# A nanobody against the helical face of a Dehalococcoidia protein

The surface covered by the nanobody was a helical face of a phosphohydrolase-associated domain-containing protein from Dehalococcoidia. It comprised a cluster of glutamates flanked by arginines, a neighbouring hydrophobic patch and a polar rim.

Target sequence: MSPETREAANALRQFLFERVYNIAREEAERAREVVRLLYQYLIGHDEALPTEYKLRDESVARRVVDYIAGMTDNYAQGMAERIITSQHERKARI

Starting nanobody, 125 residues: QVQLVESGGGSVQAGGSLRLSCAASGYTPVLLLIGWFRQAPGKEREGVAALRTSSGRLYYADSVKGRFTVSLDNAKNTVYLQMNSLKPEDTALYYCAAALLFRGSFDNEDYYDYWGQGTQVTVSA

Predicted structure:
Amino acid sequence: MSPETREAANALRQFLFERVYNIAREEAERAREVVRLLYQYLIGHDEALPTEYKLRDESVARRVVDYIAGMTDNYAQGMAERIITSQHERKARI
Amino acid sequence: QVQLVESGGGSVQAGGSLRLSCAASGYTPVLLLIGWFRQAPGKEREGVAALRTSSGRLYYADSVKGRFTVSLDNAKNTVYLQMNSLKPEDTALYYCAAALLFRGSFDNEDYYDYWGQGTQVTVSA
Repeated sequence: MSPETREAANALRQFLFERVYNIAREEAERAREVVRLLYQYLIGHDEALPTEYKLRDESVARRVVDYIAGMTDNYAQGMAERIITSQHERKARI
Repeated sequence: QVQLVESGGGSVQAGGSLRLSCAASGYTPVLLLIGWFRQAPGKEREGVAALRTSSGRLYYADSVKGRFTVSLDNAKNTVYLQMNSLKPEDTALYYCAAALLFRGSFDNEDYYDYWGQGTQVTVSA
């Protein structure tokens, strides 16, 4: 393998690794941000929990965590956007 | 009911510095992305810089990299934009904006949920 071919292969390998790493990092950051938003909302709005979770003999914080842990990613993201929309409606009234 | 109030604008000669402040009040929920935009007369508003509070990650437009710095003072609930080596083309109305989630870019104004009223920066030659 020529020195030029080895250098090209190494450059390609570095480019692909950095791209995959950055995508995974971004996805993880967004997932944590959605979960944090949901937790902060639900801890102050436990009436929004499904009845199954309201009736548990656990702290509010534990019931909220268990509810979020059972969500699909799509459901969680959808709820986060609905929460944001409801905050905008309150702002419009002022 | 998040309110954002900018301050620190003014006039300065080219090469000078200014520090803008964005004070957030009205509170819950947590502001995830706090950004600075600017609009010069007759131009579209453009993203300048932003801070992603969950990670501390910073974003800058190419035109201001190395000259502008964003920082956060959690105790005062205030984000700063330090502007150094100012140029006449930096003259604009500067806005603070905030978002509850990061939606893919720091510089798309449609992705921000709250806006301040703006503070004027004028840089003379």

Structures and outcomes were computed rather than measured, so every statement about binding is a prediction from a modelled interface. Numbering runs sequentially along each chain and follows no antibody scheme. A script chose the edits, all in the binder, and each mutant was built on and compared with the best design so far, called the template.

## The glutamate cluster and the CDR1 edge

With R52->G + Y114->R, predicted affinity fell sharply. In CDR2, R52 had formed salt bridges with target E26, E29 and E33, while Y114 in CDR3 had rested against target K91. Glycine removed the charge facing the glutamates, and the new arginine could have repelled the lysine. The mutant had no reliable pose, leaving the two effects unresolved.

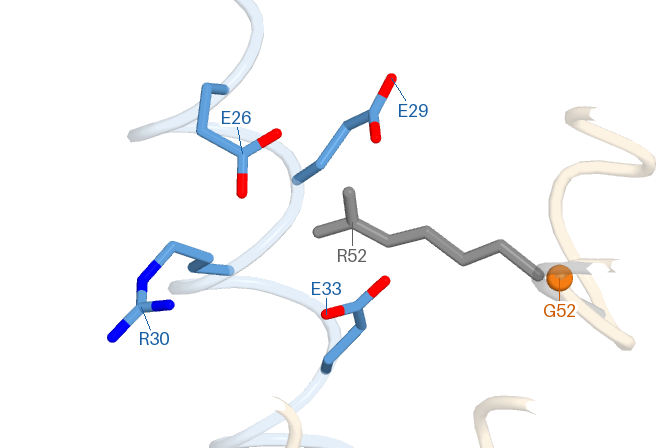
R52->G is overlaid on the template's pose near target E26, E29, R30 and E33, with the old side chain gray, the new one orange and target residues blue. Only one of the repeated predictions is pictured each time, with dashes for its possible hydrogen bonds; the description keeps to bonds found in a majority of the models.

P29->I + L32->V, both in CDR1, improved the modelled interface. Proline had made no steady target contact, whereas isoleucine packed against target L37. Valine kept the leucine's contact with target E33, and binder V30 gained packing on target R36 and a backbone hydrogen bond to Q40. The added hydrophobic contact was a plausible cause, though neither edit was tested alone. This mutant became the template.

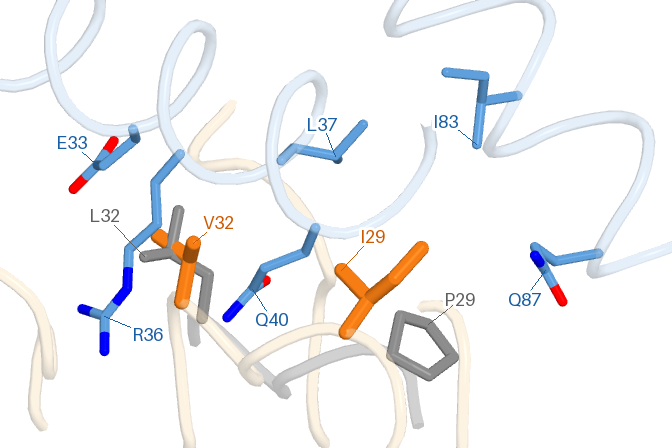
P29->I + L32->V is shown with target E33, R36, L37, Q40, I83 and Q87.

T28->Q + I29->N + R57->Q was predicted to be harmful. Position 28 lost a faint contact with target Q40, and N29 exchanged packing on target L37 for a backbone hydrogen bond to R36. In CDR2, Q57 escaped the like charge of target R25 but gave up a salt bridge to E29. Binder V30 lost its new contacts, and L101 left target E33. Hydrogen bonds gained from binder S54 and S55 to target E29 apparently did not compensate.

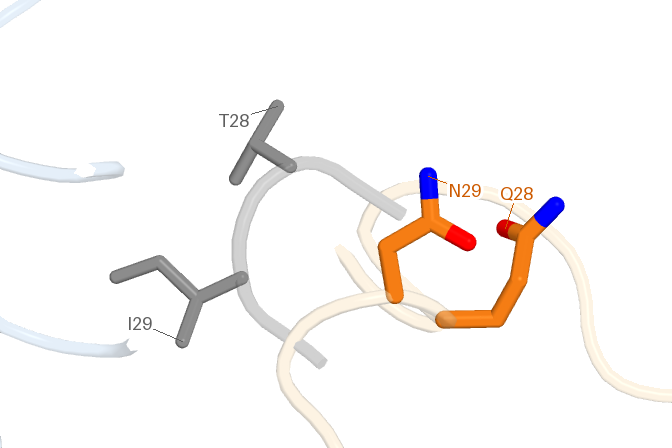
I29->N + T28->Q is shown with the old binder overlaid on the new pose, and no target residue close enough to draw.

I29->L + L100->Y + D113->S left predicted affinity about the same. Leucine kept target L37 and also reached Q40, Y41 and Q87. In CDR3, Y100 added target Q87 to the existing contact with I84, while S113 traded a backbone hydrogen bond to target K91 for hydrogen bonding and packing with H88. The wider contacts brought no net benefit, and the template stayed.

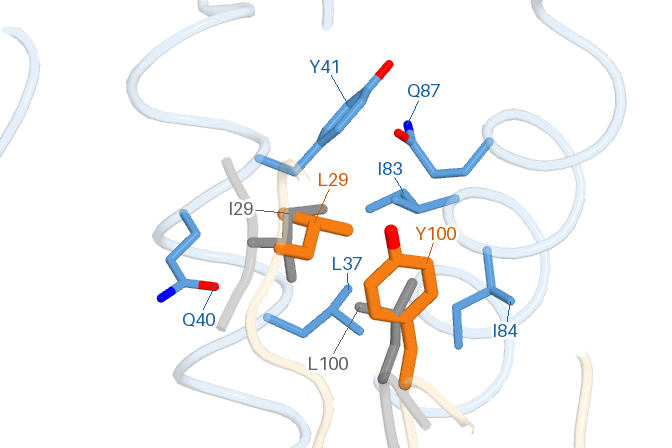
I29->L + L100->Y is shown with target L37, Q40, Y41, I83, I84 and Q87.

Predicted affinity rose with V30->I + L31->P. I30 kept the backbone hydrogen bond to target Q40 but lost the valine's packing on R36 and Q40. P31 grazed target R36, where leucine had made no steady contact. In CDR2, S54 and S55 gained hydrogen bonds to target E29, although R52 now lay near the like-charged target R30. Proline may have stiffened CDR1 and helped seat the adjacent loop. Both edits were carried forward.

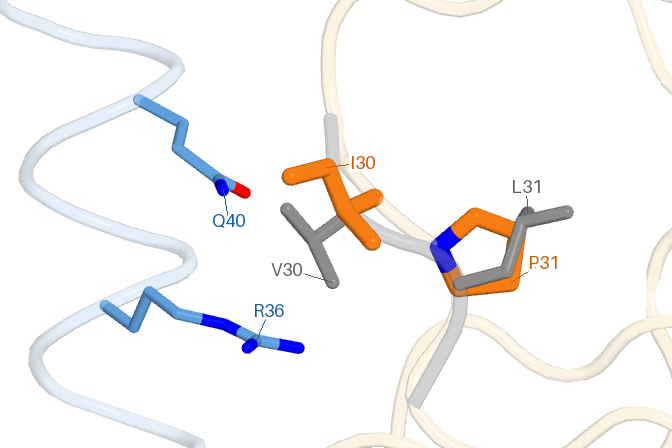
V30->I + L31->P is shown with target R36 and Q40.

## The acidic and hydrophobic patches

The modelled interface deteriorated severely with P31->L + R52->E + S55->G, and no dependable pose emerged. The edits removed the proline beside target R36 and the serine hydroxyl available to target E29. They also put a negative charge where R52 had bridged three target glutamates, making repulsion the likeliest explanation.

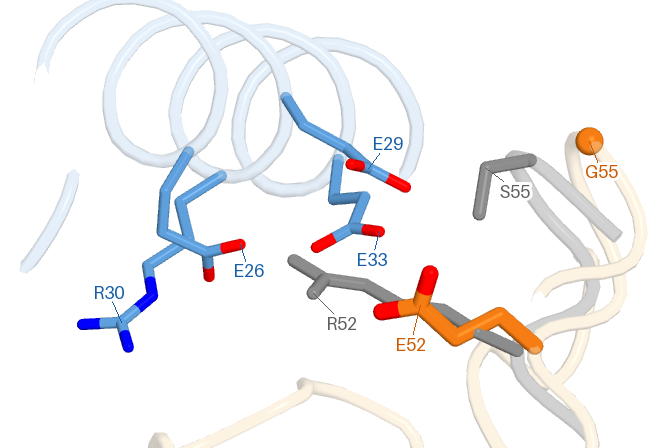
R52->E + S55->G is overlaid on the template's pose near target E26, E29, R30 and E33.

R52->Y + L101->I was predicted to be very harmful. Tyrosine offered bulk and a hydroxyl but could not replace the arginine's salt bridges. In CDR3, L101 had nestled against target E33, V34, L37 and I84, a site that isoleucine might have fitted differently. Without a trustworthy pose, the new contacts were unknown.

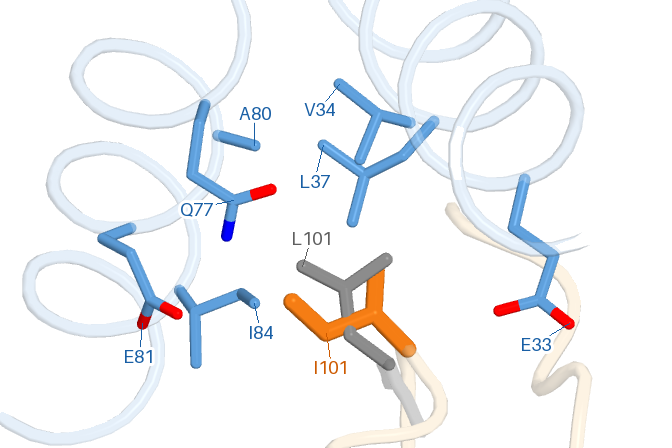
L101->I is shown with target E33, V34, L37, Q77, A80, E81 and I84.

I30->L + L101->V lowered predicted affinity. L30 preserved the backbone hydrogen bond to target Q40, but V101 retained only target I84, losing E33, V34 and L37. Valine, one carbon shorter than leucine, probably could not span the hydrophobic patch.

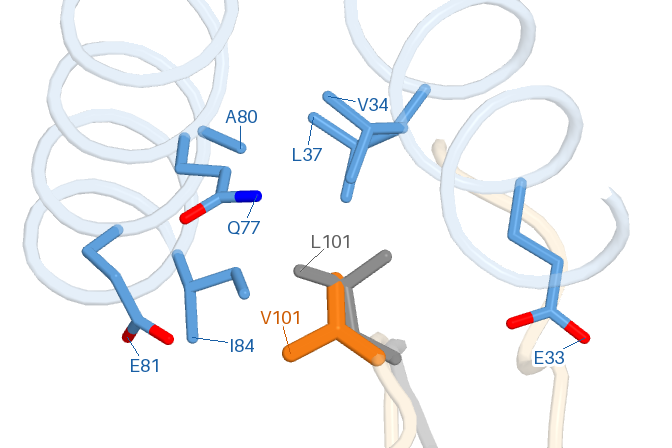
L101->V is shown with target E33, V34, L37, Q77, A80, E81 and I84.

With I29->Q + L101->I + Y114->F, the modelled interface deteriorated. Q29 swapped packing on target L37 for a hydrogen bond to Q87. I101 held target L37 and I84 but lost E33 and V34, and F114 left target K91 to brush Q87. Binder I30 and S54 lost hydrogen bonds to target Q40 and E29, respectively. Gains elsewhere, including a salt bridge from binder R57 to target E26, seemed insufficient to offset these losses.

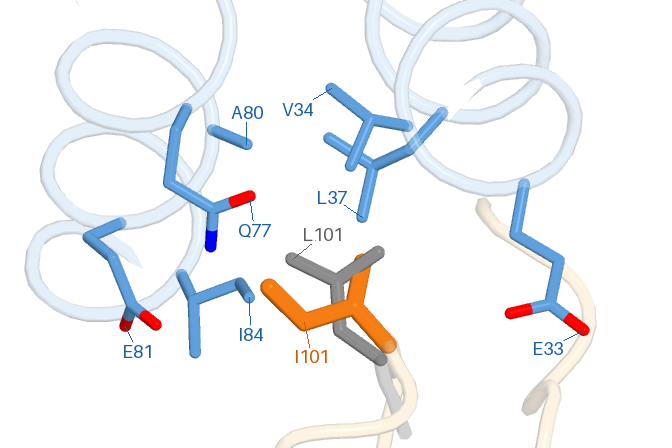
L101->I is shown among target E33, V34, L37, Q77, A80, E81 and I84.

Predicted affinity dropped steeply for R52->E + R103->N. Position 52 again presented an acid to the target's glutamates, while asparagine in CDR3 could not maintain the salt bridge from R103 to target E81. The pose was unreliable, probably because charge pairing had been removed at both sites.

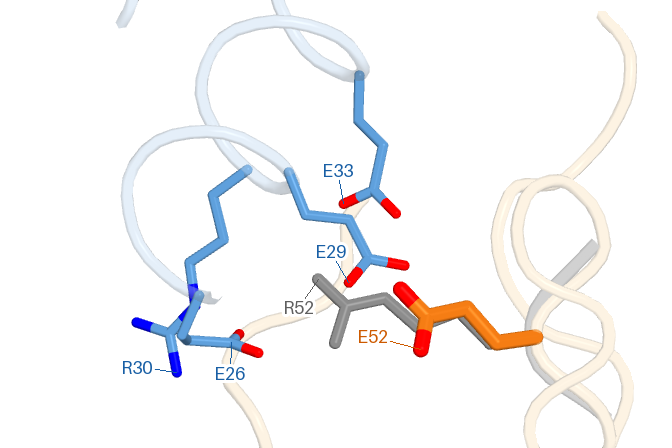
R52->E is overlaid on the template's pose beside target E26, E29, R30 and E33.

V32->I + R52->A + S54->R caused a large fall in predicted affinity. V32 had packed on target E33, and S54 had hydrogen-bonded to target E29 and E33. The mutant, which found no settled pose, in effect moved the arginine two positions along CDR2. This suggested that a nearby positive charge could not simply stand in for R52, though the lost serine or larger residue 32 may also have mattered.

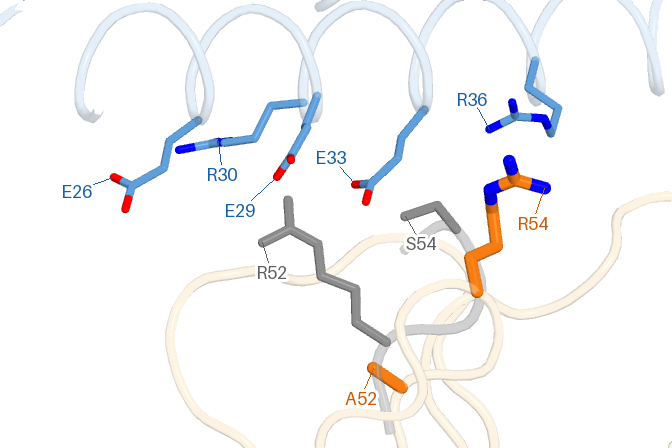
S54->R + R52->A is shown with target E26, E29, R30, E33 and R36.

L101->I + G104->A was predicted to be harmful. This time I101 kept target V34 and I84 while losing E33 and L37. A104 lost the glycine's marginal contact with target R30, and binder S54 no longer hydrogen-bonded to target E29. Isoleucine matches leucine in size but branches closer to the backbone, which may explain its incomplete coverage of the patch.

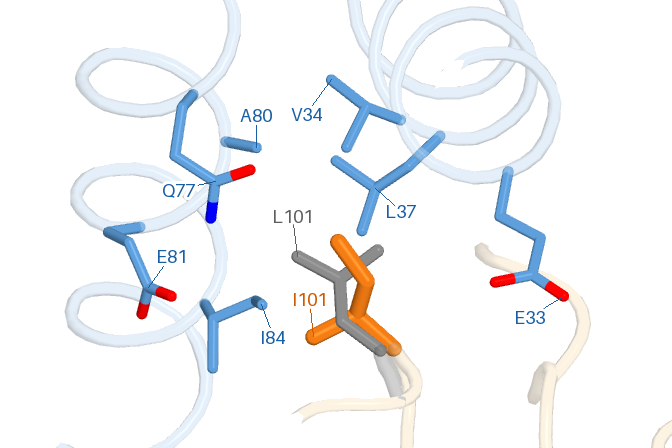
L101->I is shown beside target E33, V34, L37, Q77, A80, E81 and I84.

The modelled interface deteriorated greatly with I29->S + R52->K. S29 only skimmed target L37 and Q40. Lysine kept salt bridges to target E29 and E33 but lost E26 and the packing on E29. Hydrogen bonds from binder S54 and S55 to target E29, and from binder I30 to target Q40, also vanished, while CDR3 gained contacts with target H88. Arginine's broad guanidinium group probably served the cluster better than a single amine, although the serine edit may have shared responsibility.

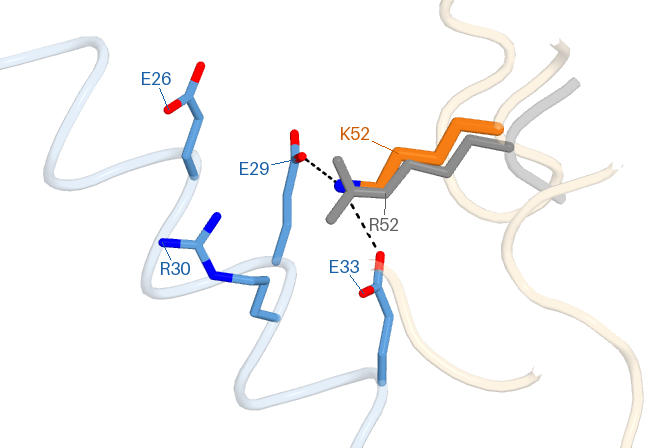
R52->K is shown with target E26, E29, R30 and E33.

L101->V + G104->Q sent predicted affinity far down. Valine again touched only target I84, Q104 made no steady contact, and binder S54 lost its hydrogen bond to target E29. The fall exceeded that of the earlier valine mutant, so replacing the flexible glycine may have added a cost that the contacts did not reveal.

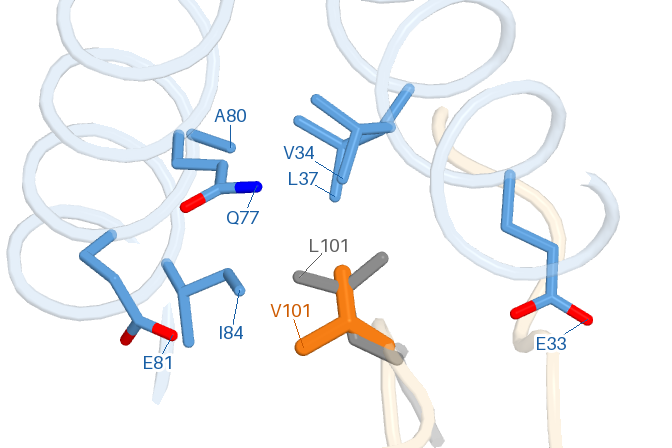
L101->V is shown among target E33, V34, L37, Q77, A80, E81 and I84.

## The periphery and the CDR3 contacts

I34->V + T53->R + Y111->D was predicted to be helpful. None of the new residues, one in each CDR, touched the target steadily, and of the old ones only T53 had grazed target R36. Binder S54 gained packing on target E29, and S55 gained a backbone hydrogen bond to it. The edits may have adjusted the loops indirectly, but the contacts did not show which mattered. This mutant became the template.

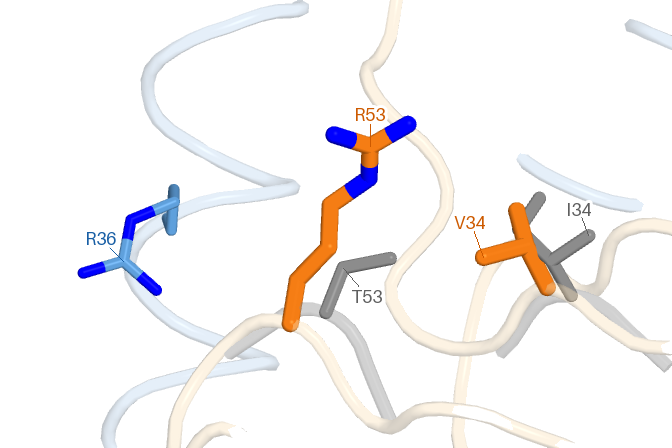
T53->R + I34->V is shown with target R36.

T28->Q + R57->T was predicted to be harmless, with no real gain, and was not kept. Q28 retained a faint contact with target Q40 and lost another with Q87. T57 made no steady contact, giving up salt bridges to target E26 and E29 along with the proximity to target R25. The lost attraction and relieved repulsion may have roughly cancelled.

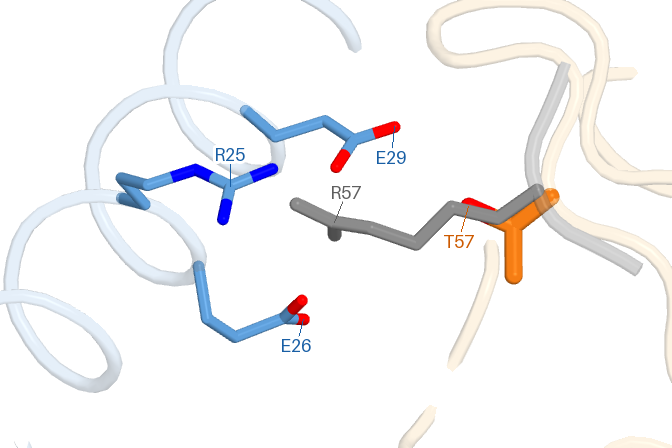
R57->T is shown with target R25, E26 and E29.

Predicted affinity fell with L101->M + R103->H. Methionine packed on target L37 and I84 but missed E33 and V34. Histidine, shorter than arginine and mostly uncharged at neutral pH, lost the salt bridge to target E81. Either loss could have outweighed the new contact between binder L100 and target Q87.

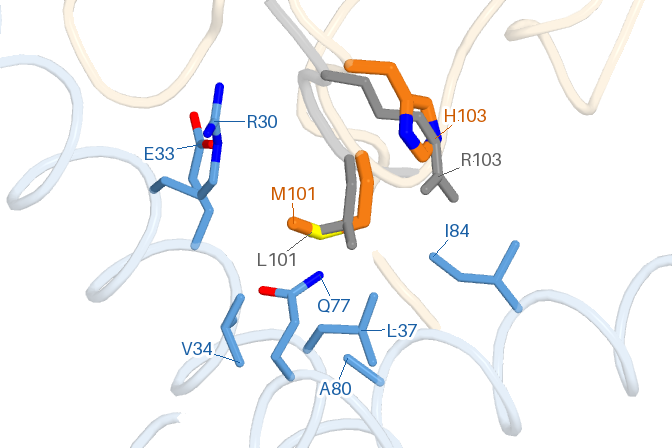
L101->M + R103->H is shown with target R30, E33, V34, L37, Q77, A80 and I84.

## The interface as a whole

The best design carried P29->I + V30->I + L31->P + L32->V + I34->V + T53->R + Y111->D. Its pose was modelled with confidence, and its predicted affinity was far above that of the starting nanobody.

Final sequence: QVQLVESGGGSVQAGGSLRLSCAASGYTIIPVLVGWFRQAPGKEREGVAALRRSSGRLYYADSVKGRFTVSLDNAKNTVYLQMNSLKPEDTALYYCAAALLFRGSFDNEDDYDYWGQGTQVTVSA

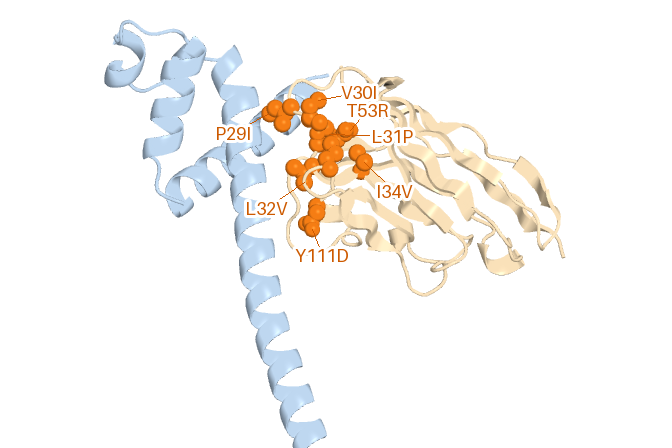
The whole final complex is shown with the target pale blue, the binder pale orange and side chains that differ from the start as orange spheres.

The predictions favored arginine at binder position 52, bridging target E26, E29 and E33, with S54 and S55 adding hydrogen bonds to E29. They also favored leucine at 101, spanning target E33, V34, L37 and I84. Every mutant that replaced R52 fared far worse, even with lysine, and every one that replaced L101 lost ground, although neither position was edited alone.

In CDR1, the models favored a hydrophobic residue at 29 against target L37, with I30, P31 and V32 alongside and a backbone hydrogen bond from I30 to target Q40. The best design also kept R103 paired with target E81 and glycine at 104. Binder positions 28, 57, 100 and 113 appeared more tolerant. The predictions argued against acidic or neutral residues at 52, polar residues at 29, and isoleucine, valine or methionine at 101.